# Editing a minibinder against a YdhG-like domain-containing protein

The starting design is a 65-residue minibinder that lays its second and third helices against a largely helical face of its target, a YdhG-like domain-containing protein. All structures and outcomes described here come from computation, and none has been measured in an experiment.

Target sequence: MDSLADFFKNINDDDQRKQLHDVLDWITERFPHLRLALVNESPMFTDHKTDIIEFNATEGGIVLISKSKGFEQFKDDISAAGYLKTKDSITIPWQKEIDYGLLDEIIAWQVQMNSNTESYWR

Starting design: MPDYPAVTEASLEAKSPEQIRKRKEIAEQILDAQRQQGTSTPEDVALWAERAEEYRKYDERLRRQ

Here is the predicted structure of the unmutated complex.
Amino acid sequence: MDSLADFFKNINDDDQRKQLHDVLDWITERFPHLRLALVNESPMFTDHKTDIIEFNATEGGIVLISKSKGFEQFKDDISAAGYLKTKDSITIPWQKEIDYGLLDEIIAWQVQMNSNTESYWR
Amino acid sequence: MPDYPAVTEASLEAKSPEQIRKRKEIAEQILDAQRQQGTSTPEDVALWAERAEEYRKYDERLRRQ
Repeated sequence: MDSLADFFKNINDDDQRKQLHDVLDWITERFPHLRLALVNESPMFTDHKTDIIEFNATEGGIVLISKSKGFEQFKDDISAAGYLKTKDSITIPWQKEIDYGLLDEIIAWQVQMNSNTESYWR
Repeated sequence: MPDYPAVTEASLEAKSPEQIRKRKEIAEQILDAQRQQGTSTPEDVALWAERAEEYRKYDERLRRQ
């Protein structure tokens, strides 16, 4: 298994690499109970046995992936931030600012609602 | 390193009434889950209680207009 350092080396653009690294660092500091590891060669935050949110870098931007209902709960806020949304993903274009307030609420929703919804993925 | 996100007057004014109502509902749901689970720090519970109250107050202001 390759390390997170190897994952970041595959991001050729220095600004993009730093932006994603800063986002992952912010999450680690804000949610210190989450564990960060590579899962299928992508960074994944887990809470105990529950997958909370996965990150990837694409040419279009940072892609956030989660199977929970959290992204749908925030669809209007995601659209207002200028982000692209699918059922299970959000793409933050590289030229857009990271809305950490929105990210905080989405991740908190994922962490807190898993036991209430009795849903889990993977 | 960015500061932790806070509910400010500017952030409230940037949202539609529907967004405010949804944010209030979300904050209340998170707070309720924290109280049921008992696994959150007191600081995090206080944060979500404050956010829920700020959204609730602003939602009420919008409804009186």

Helix 2 of the binder supplies much of the interface. Its R23 forms salt bridges with target D77 and E105, its I26 and I30 cover a hydrophobic patch around target F74, A108 and W109, and its A33, Q34 and Q37 gather around target Q112. From helix 3, D44 pairs with target R30 and R51 with target D104, while W48 and Y55 meet target E105. The binder's N-terminal loop rests near target W26 and E29.

Each design is made from the best design so far and compared with it.

## Q34H

Binder Q34, in helix 2, rests against target Q112. The complex between the target and the Q34H variant is predicted to be far weaker than the starting complex, so Q34 stays.

The variant has no reliable pose from which to read new contacts. One possibility is that a rigid imidazole ring fits poorly where a flexible glutamine lies alongside Q112.

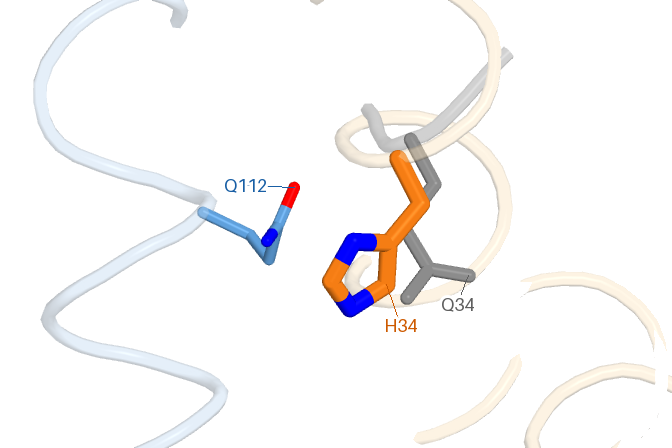
Q34H laid onto the earlier design's pose, with the old side chain in gray, the new one in orange and target Q112 in blue. Only one of the repeated predictions is pictured each time, with dashes for its possible hydrogen bonds; the discussion ignores those that don't recur across predictions.

## R23Y/Q29M

Both edits fall in helix 2, where binder R23 bridges target D77 and E105 and binder Q29 touches target M113. The R23Y/Q29M variant is predicted to bind the target far worse, and neither edit is kept.

Its placement on the target is uncertain. Tyrosine cannot replace arginine's positive charge between two carboxylates, which is a plausible cause, but this design does not separate the two edits.

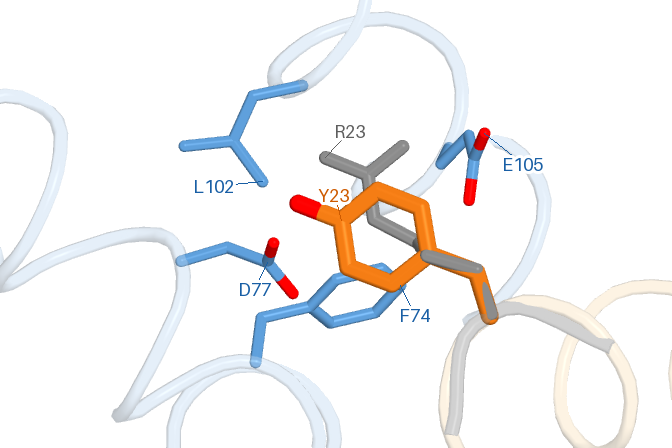
R23Y laid onto the earlier design's pose, with target F74, D77, L102 and E105.

## A33S/W48Y

Binder A33 in helix 2 touches target Q112, and binder W48 in helix 3 lies against target E105 and A108. With A33S/W48Y in the binder, the computed verdict is improved binding, and this becomes the best design so far.

S33 keeps the contact with Q112 and adds hydrogen bonds to its side chain and backbone. Y48 still lies on E105 and A108, and now hydrogen-bonds to the target's D104 side chain and the backbone of D104 and E105. Elsewhere, binder Q34 gains a backbone hydrogen bond with Q112, and binder R51 no longer sits close to the like charge of target R30. Each edit adds a hydroxyl that finds polar partners, so either or both could be responsible.

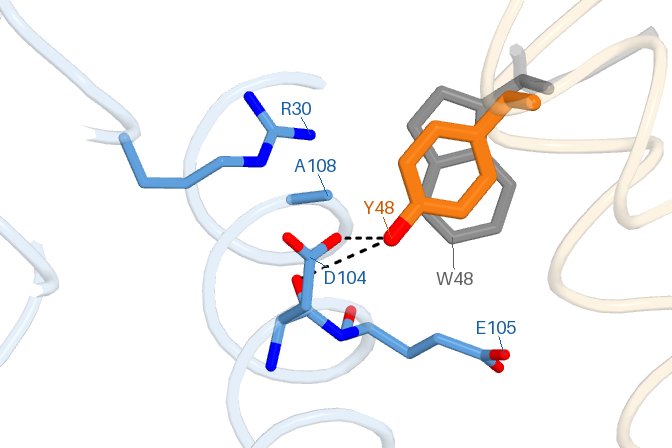
W48Y with target R30, D104, E105 and A108.

## Y4F/S33H

Binder Y4, in the N-terminal loop, leans on target R30, while binder S33 hydrogen-bonds to target Q112. When Y4F/S33H is introduced into the best design so far, predicted binding declines sharply, and both edits are dropped.

No dependable pose emerges. Phenylalanine removes a hydroxyl from the loop, and histidine puts a ring where only small side chains have sat against Q112. Either change might do the damage.

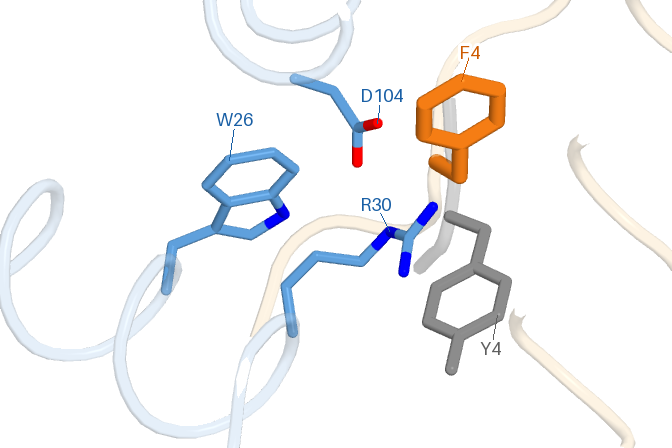
Y4F with target W26, R30 and D104.

## Y4L

This edit changes only binder Y4, replacing the ring that touches target R30 with a branched aliphatic side chain. The complex with the Y4L variant is modelled as far less tight than that of the best design so far, so Y4 stays.

The new contacts cannot be assigned with confidence. The tyrosine may matter because its flat ring suits an arginine neighbour, or because its ring or hydroxyl helps to hold the loop in shape.

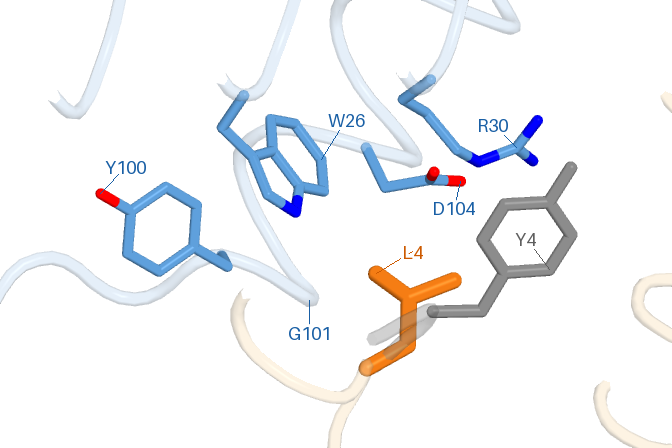
Y4L with target W26, R30, Y100, G101 and D104.

## R23Y

Here R23Y is made alone. In the best design so far, binder R23 lies against target F74 and D77 and forms salt bridges with D77 and E105. The R23Y variant is predicted to bind the target far worse, and R23 is retained.

Again the binder cannot be placed reliably. This edit is harmful even without Q29M, which supports the inference that this acidic spot needs a positive charge more than an aromatic partner for F74.

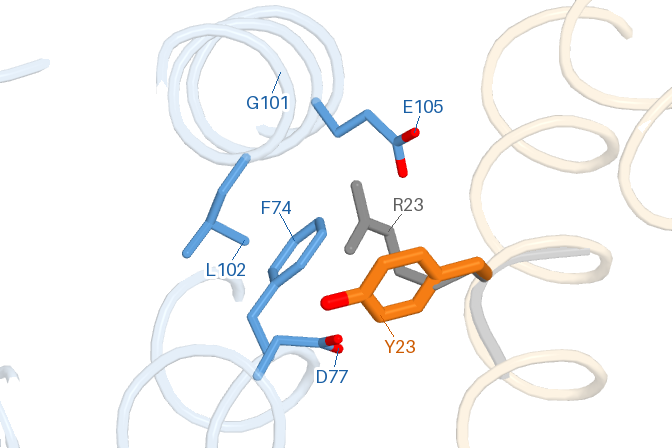
R23Y laid onto the earlier design's pose, with target F74, D77, G101, L102 and E105.

## Y55R

Binder Y55, in helix 3, rests on target E105 and hydrogen-bonds to it. The computed verdict on Y55R is much worse binding, so the tyrosine stays.

Arginine might seem a natural partner for glutamate, but there is no trustworthy pose to show such a pair. Binder R23 and R51 are already nearby, so another positive charge may crowd the site while giving up the ring's packing.

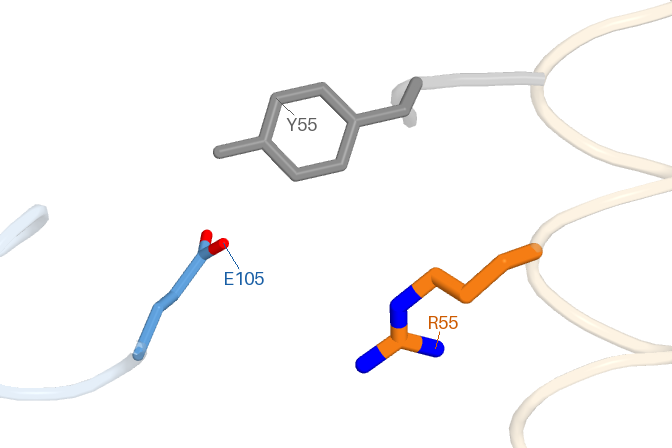
Y55R laid onto the earlier design's pose, beside target E105.

## Y48M

Binder Y48 covers target E105 and A108 and hydrogen-bonds to target D104 and the adjoining backbone. When Y48M is introduced, predicted binding declines steeply, and the edit is discarded.

The variant's position on the target is unresolved. Methionine offers hydrophobic bulk but has neither a flat ring nor a hydroxyl, so it probably cannot combine packing and hydrogen bonding as tyrosine does.

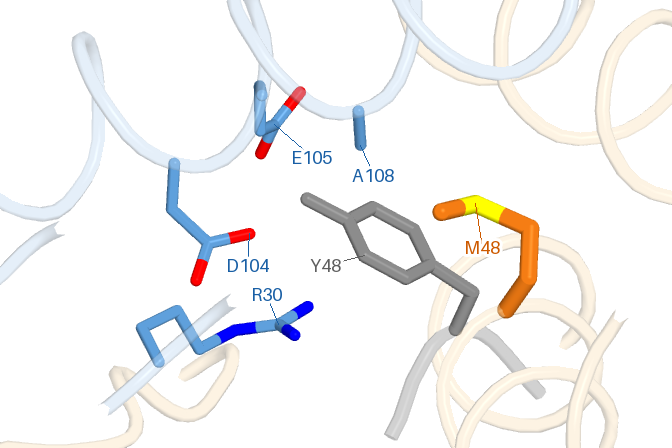
Y48M with target R30, D104, E105 and A108.

## Q37K

Binder Q37, toward the end of helix 2, hydrogen-bonds to target N116 and to the backbone of target Q112. The complex with the Q37K variant is predicted to be tighter than that of the best design so far, and the edit is carried forward.

K37 keeps the bond to the Q112 backbone and loses the one to N116. At the other end of the helix, binder Q19 gains contact with target D76. The contacts do not clearly explain the gain, though Q112 lies near the C-terminal end of a target helix, where exposed carbonyls generally welcome a positive charge.

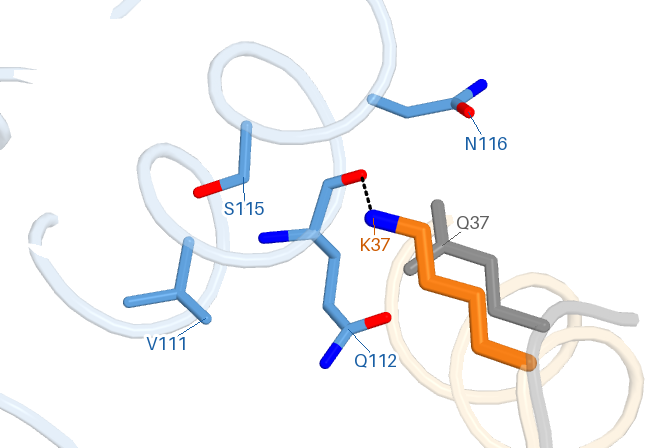
Q37K with target V111, Q112, S115 and N116.

## R51K

In the best design so far, binder R51 of helix 3 lies against target E105 and forms a salt bridge with it. The R51K variant is predicted to bind the target far better and becomes the best design so far.

K51 makes the same kinds of contact with E105. Binder P5 gains contact with target D104, and binder Q19 loses a hydrogen bond to the backbone of target D76. These shifts hardly account for so large a gain. Lysine's smaller charged head may fit more easily among the binder side chains around E105.

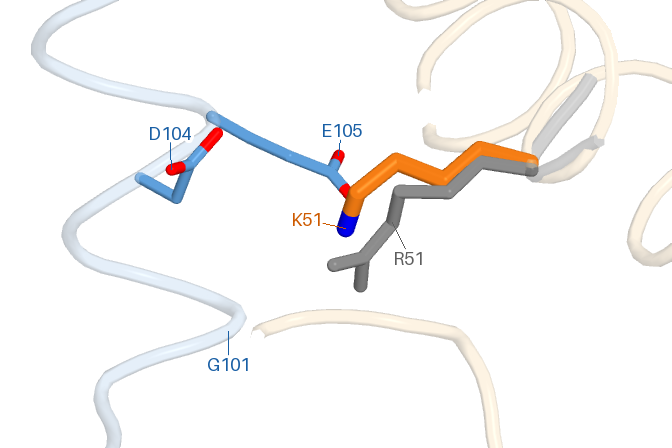
R51K with target G101, D104 and E105.

## Y48W

This edit restores the starting residue at binder position 48, where tyrosine lies on target E105 and A108 and hydrogen-bonds to D104 and the adjoining backbone. With Y48W in the binder, the computed verdict is far worse binding, so Y48 stays.

W48 keeps the packing but makes none of those hydrogen bonds. Binder R23 loses contact with target F74, and binder K51 no longer lies against E105. New contacts from binder P2 to target W26 and Y100, and from binder K22 to target Q73, evidently do not compensate. Together with Y48M, this single edit suggests that tyrosine's hydrogen bonds add something that bulk alone cannot.

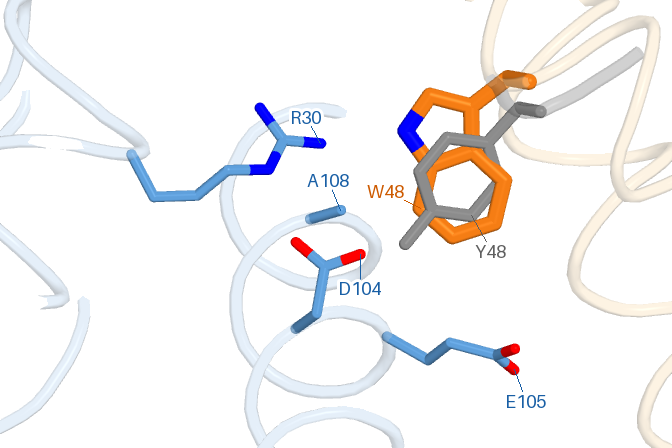
Y48W with target R30, D104, E105 and A108.

## P2V

Binder P2, in the N-terminal loop, has no consistent contact with the target in the best design so far. When P2V is introduced, predicted binding holds about steady, and the edit is not adopted.

V2 settles against target W26 and E29. Contacts made by a mobile chain end may bring too little to outweigh the cost of holding it still.

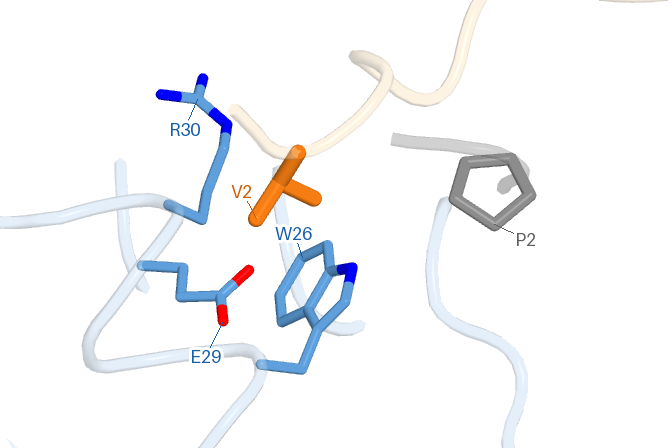
P2V with target W26, E29 and R30, the old binder laid onto the new pose.

## K51S

Binder K51 runs along target E105 and forms a salt bridge with it. The complex with the K51S variant is expected to be far weaker than that of the best design so far, and K51 is kept.

No pose is certain enough to inspect. Serine is short and neutral, so it probably loses both the reach and the charge that lysine and arginine share.

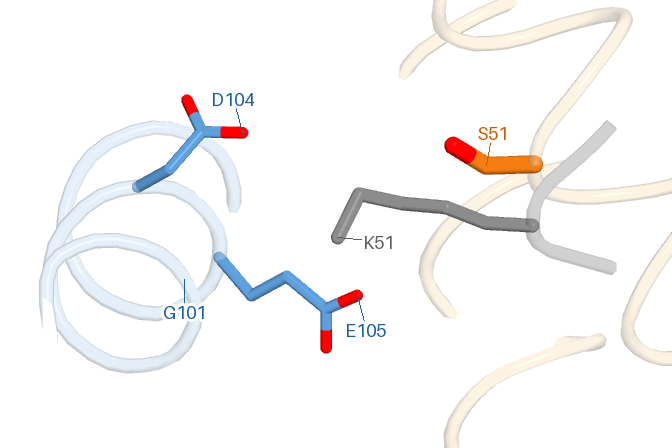
K51S with target G101, D104 and E105.

## M1S

Binder M1 touches target E29 in the starting design but has no lasting target contact in the best design so far. The M1S variant is predicted to bind the target better, and the edit is carried forward.

S1 only grazes E29, while binder Q29 regains contact with target M113 some distance away. The local contacts do not explain the result. Removing an unused hydrophobic side chain from the chain end may help.

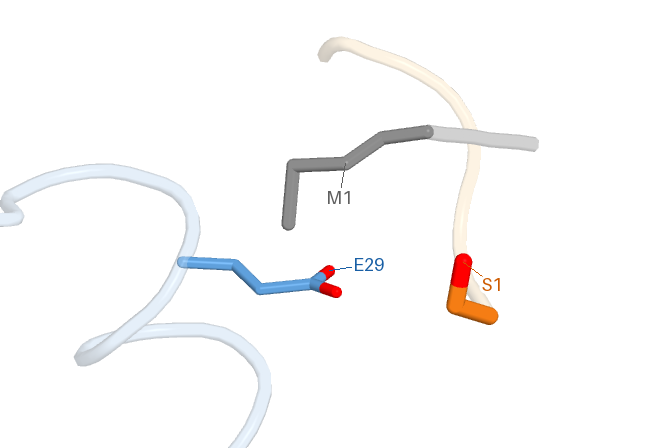
M1S with target E29, the old binder laid onto the new pose.

## Q34M

Binder Q34 still rests against target Q112, and methionine offers similar length without the amide. The computed verdict on Q34M is much worse binding, so glutamine stays.

The variant cannot be positioned with confidence. Since flexible methionine fares badly just as histidine does, ring rigidity alone cannot explain this position. It may need glutamine's particular combination of reach and polarity.

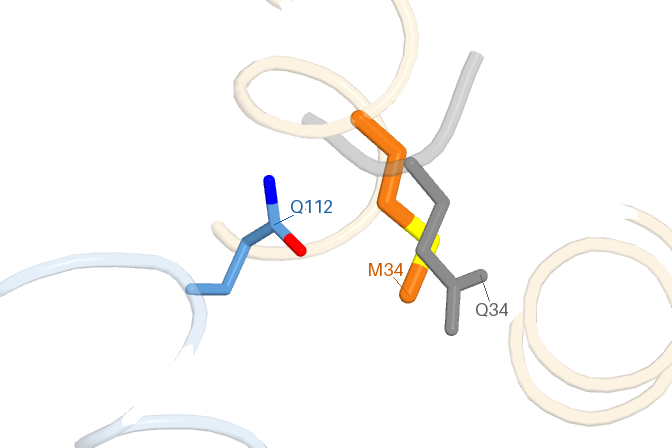
Q34M beside target Q112.

## K22R/S33A

In helix 2, binder K22 touches target Q73, and binder S33 both touches and hydrogen-bonds to target Q112. When K22R/S33A is introduced, predicted binding holds roughly steady, and the best design so far is unchanged.

R22 only brushes Q73. A33 stays against Q112 without the hydrogen bond, and binder P5 gains contacts with target Y100 and G101. The serine hydroxyl may therefore be dispensable, although the two edits could be offsetting each other.

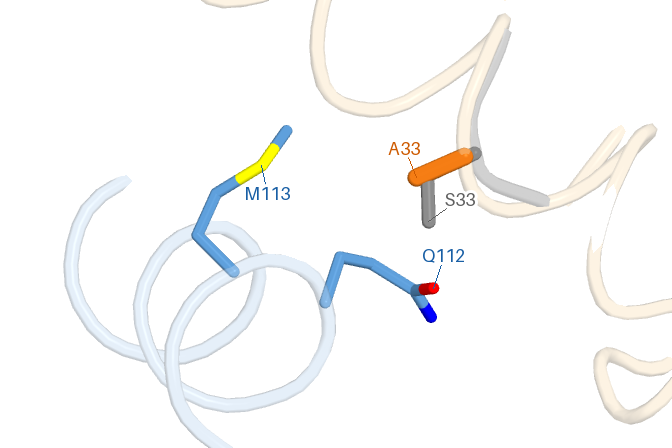
S33A with target Q112 and M113.

## M1S/A33S/Q37K/W48Y/R51K

The best design overall carries these five edits. It is predicted to bind far better than the starting design, and its interface is modelled with confidence.

Final design: SPDYPAVTEASLEAKSPEQIRKRKEIAEQILDSQRQKGTSTPEDVALYAEKAEEYRKYDERLRRQ

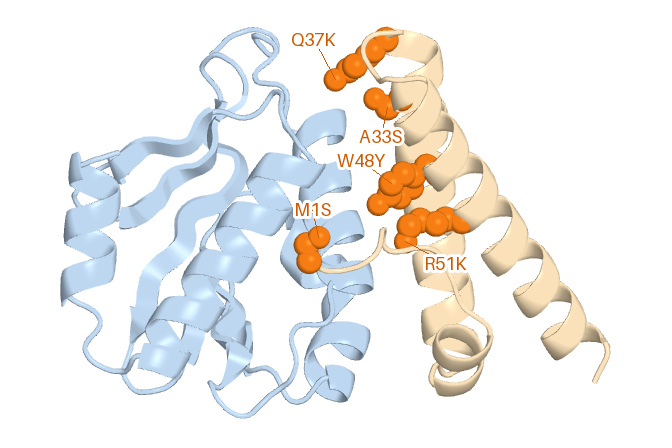
The whole final complex, with the target in pale blue, the binder in pale orange and the side chains that differ from the start as orange spheres.

## What this target wants from a binder

The predictions favor a specific set of side chains around the target's acidic D77, D104 and E105. Binder position 23 suits an arginine that bridges D77 and E105. Position 51 suits a long, positive side chain, with lysine well ahead of arginine. Positions 48 and 55 suit tyrosines, which pack and hydrogen-bond at once. Binder I26 and I30 cover the neighbouring hydrophobic patch and binder D44 pairs with target R30, though no edit tests these three.

Around target Q112, the predictions favor glutamine at binder position 34, lysine at 37 and probably a small residue at 33. In the binder's N-terminal loop, they prefer serine to methionine at position 1, accept proline or valine at 2, and favor keeping tyrosine at 4.

The edits to avoid, by these predictions, are those that remove the charge at binder position 23 or 51, put arginine at 55, trade Y48 for bulk without a hydroxyl, or replace Q34 with histidine or methionine.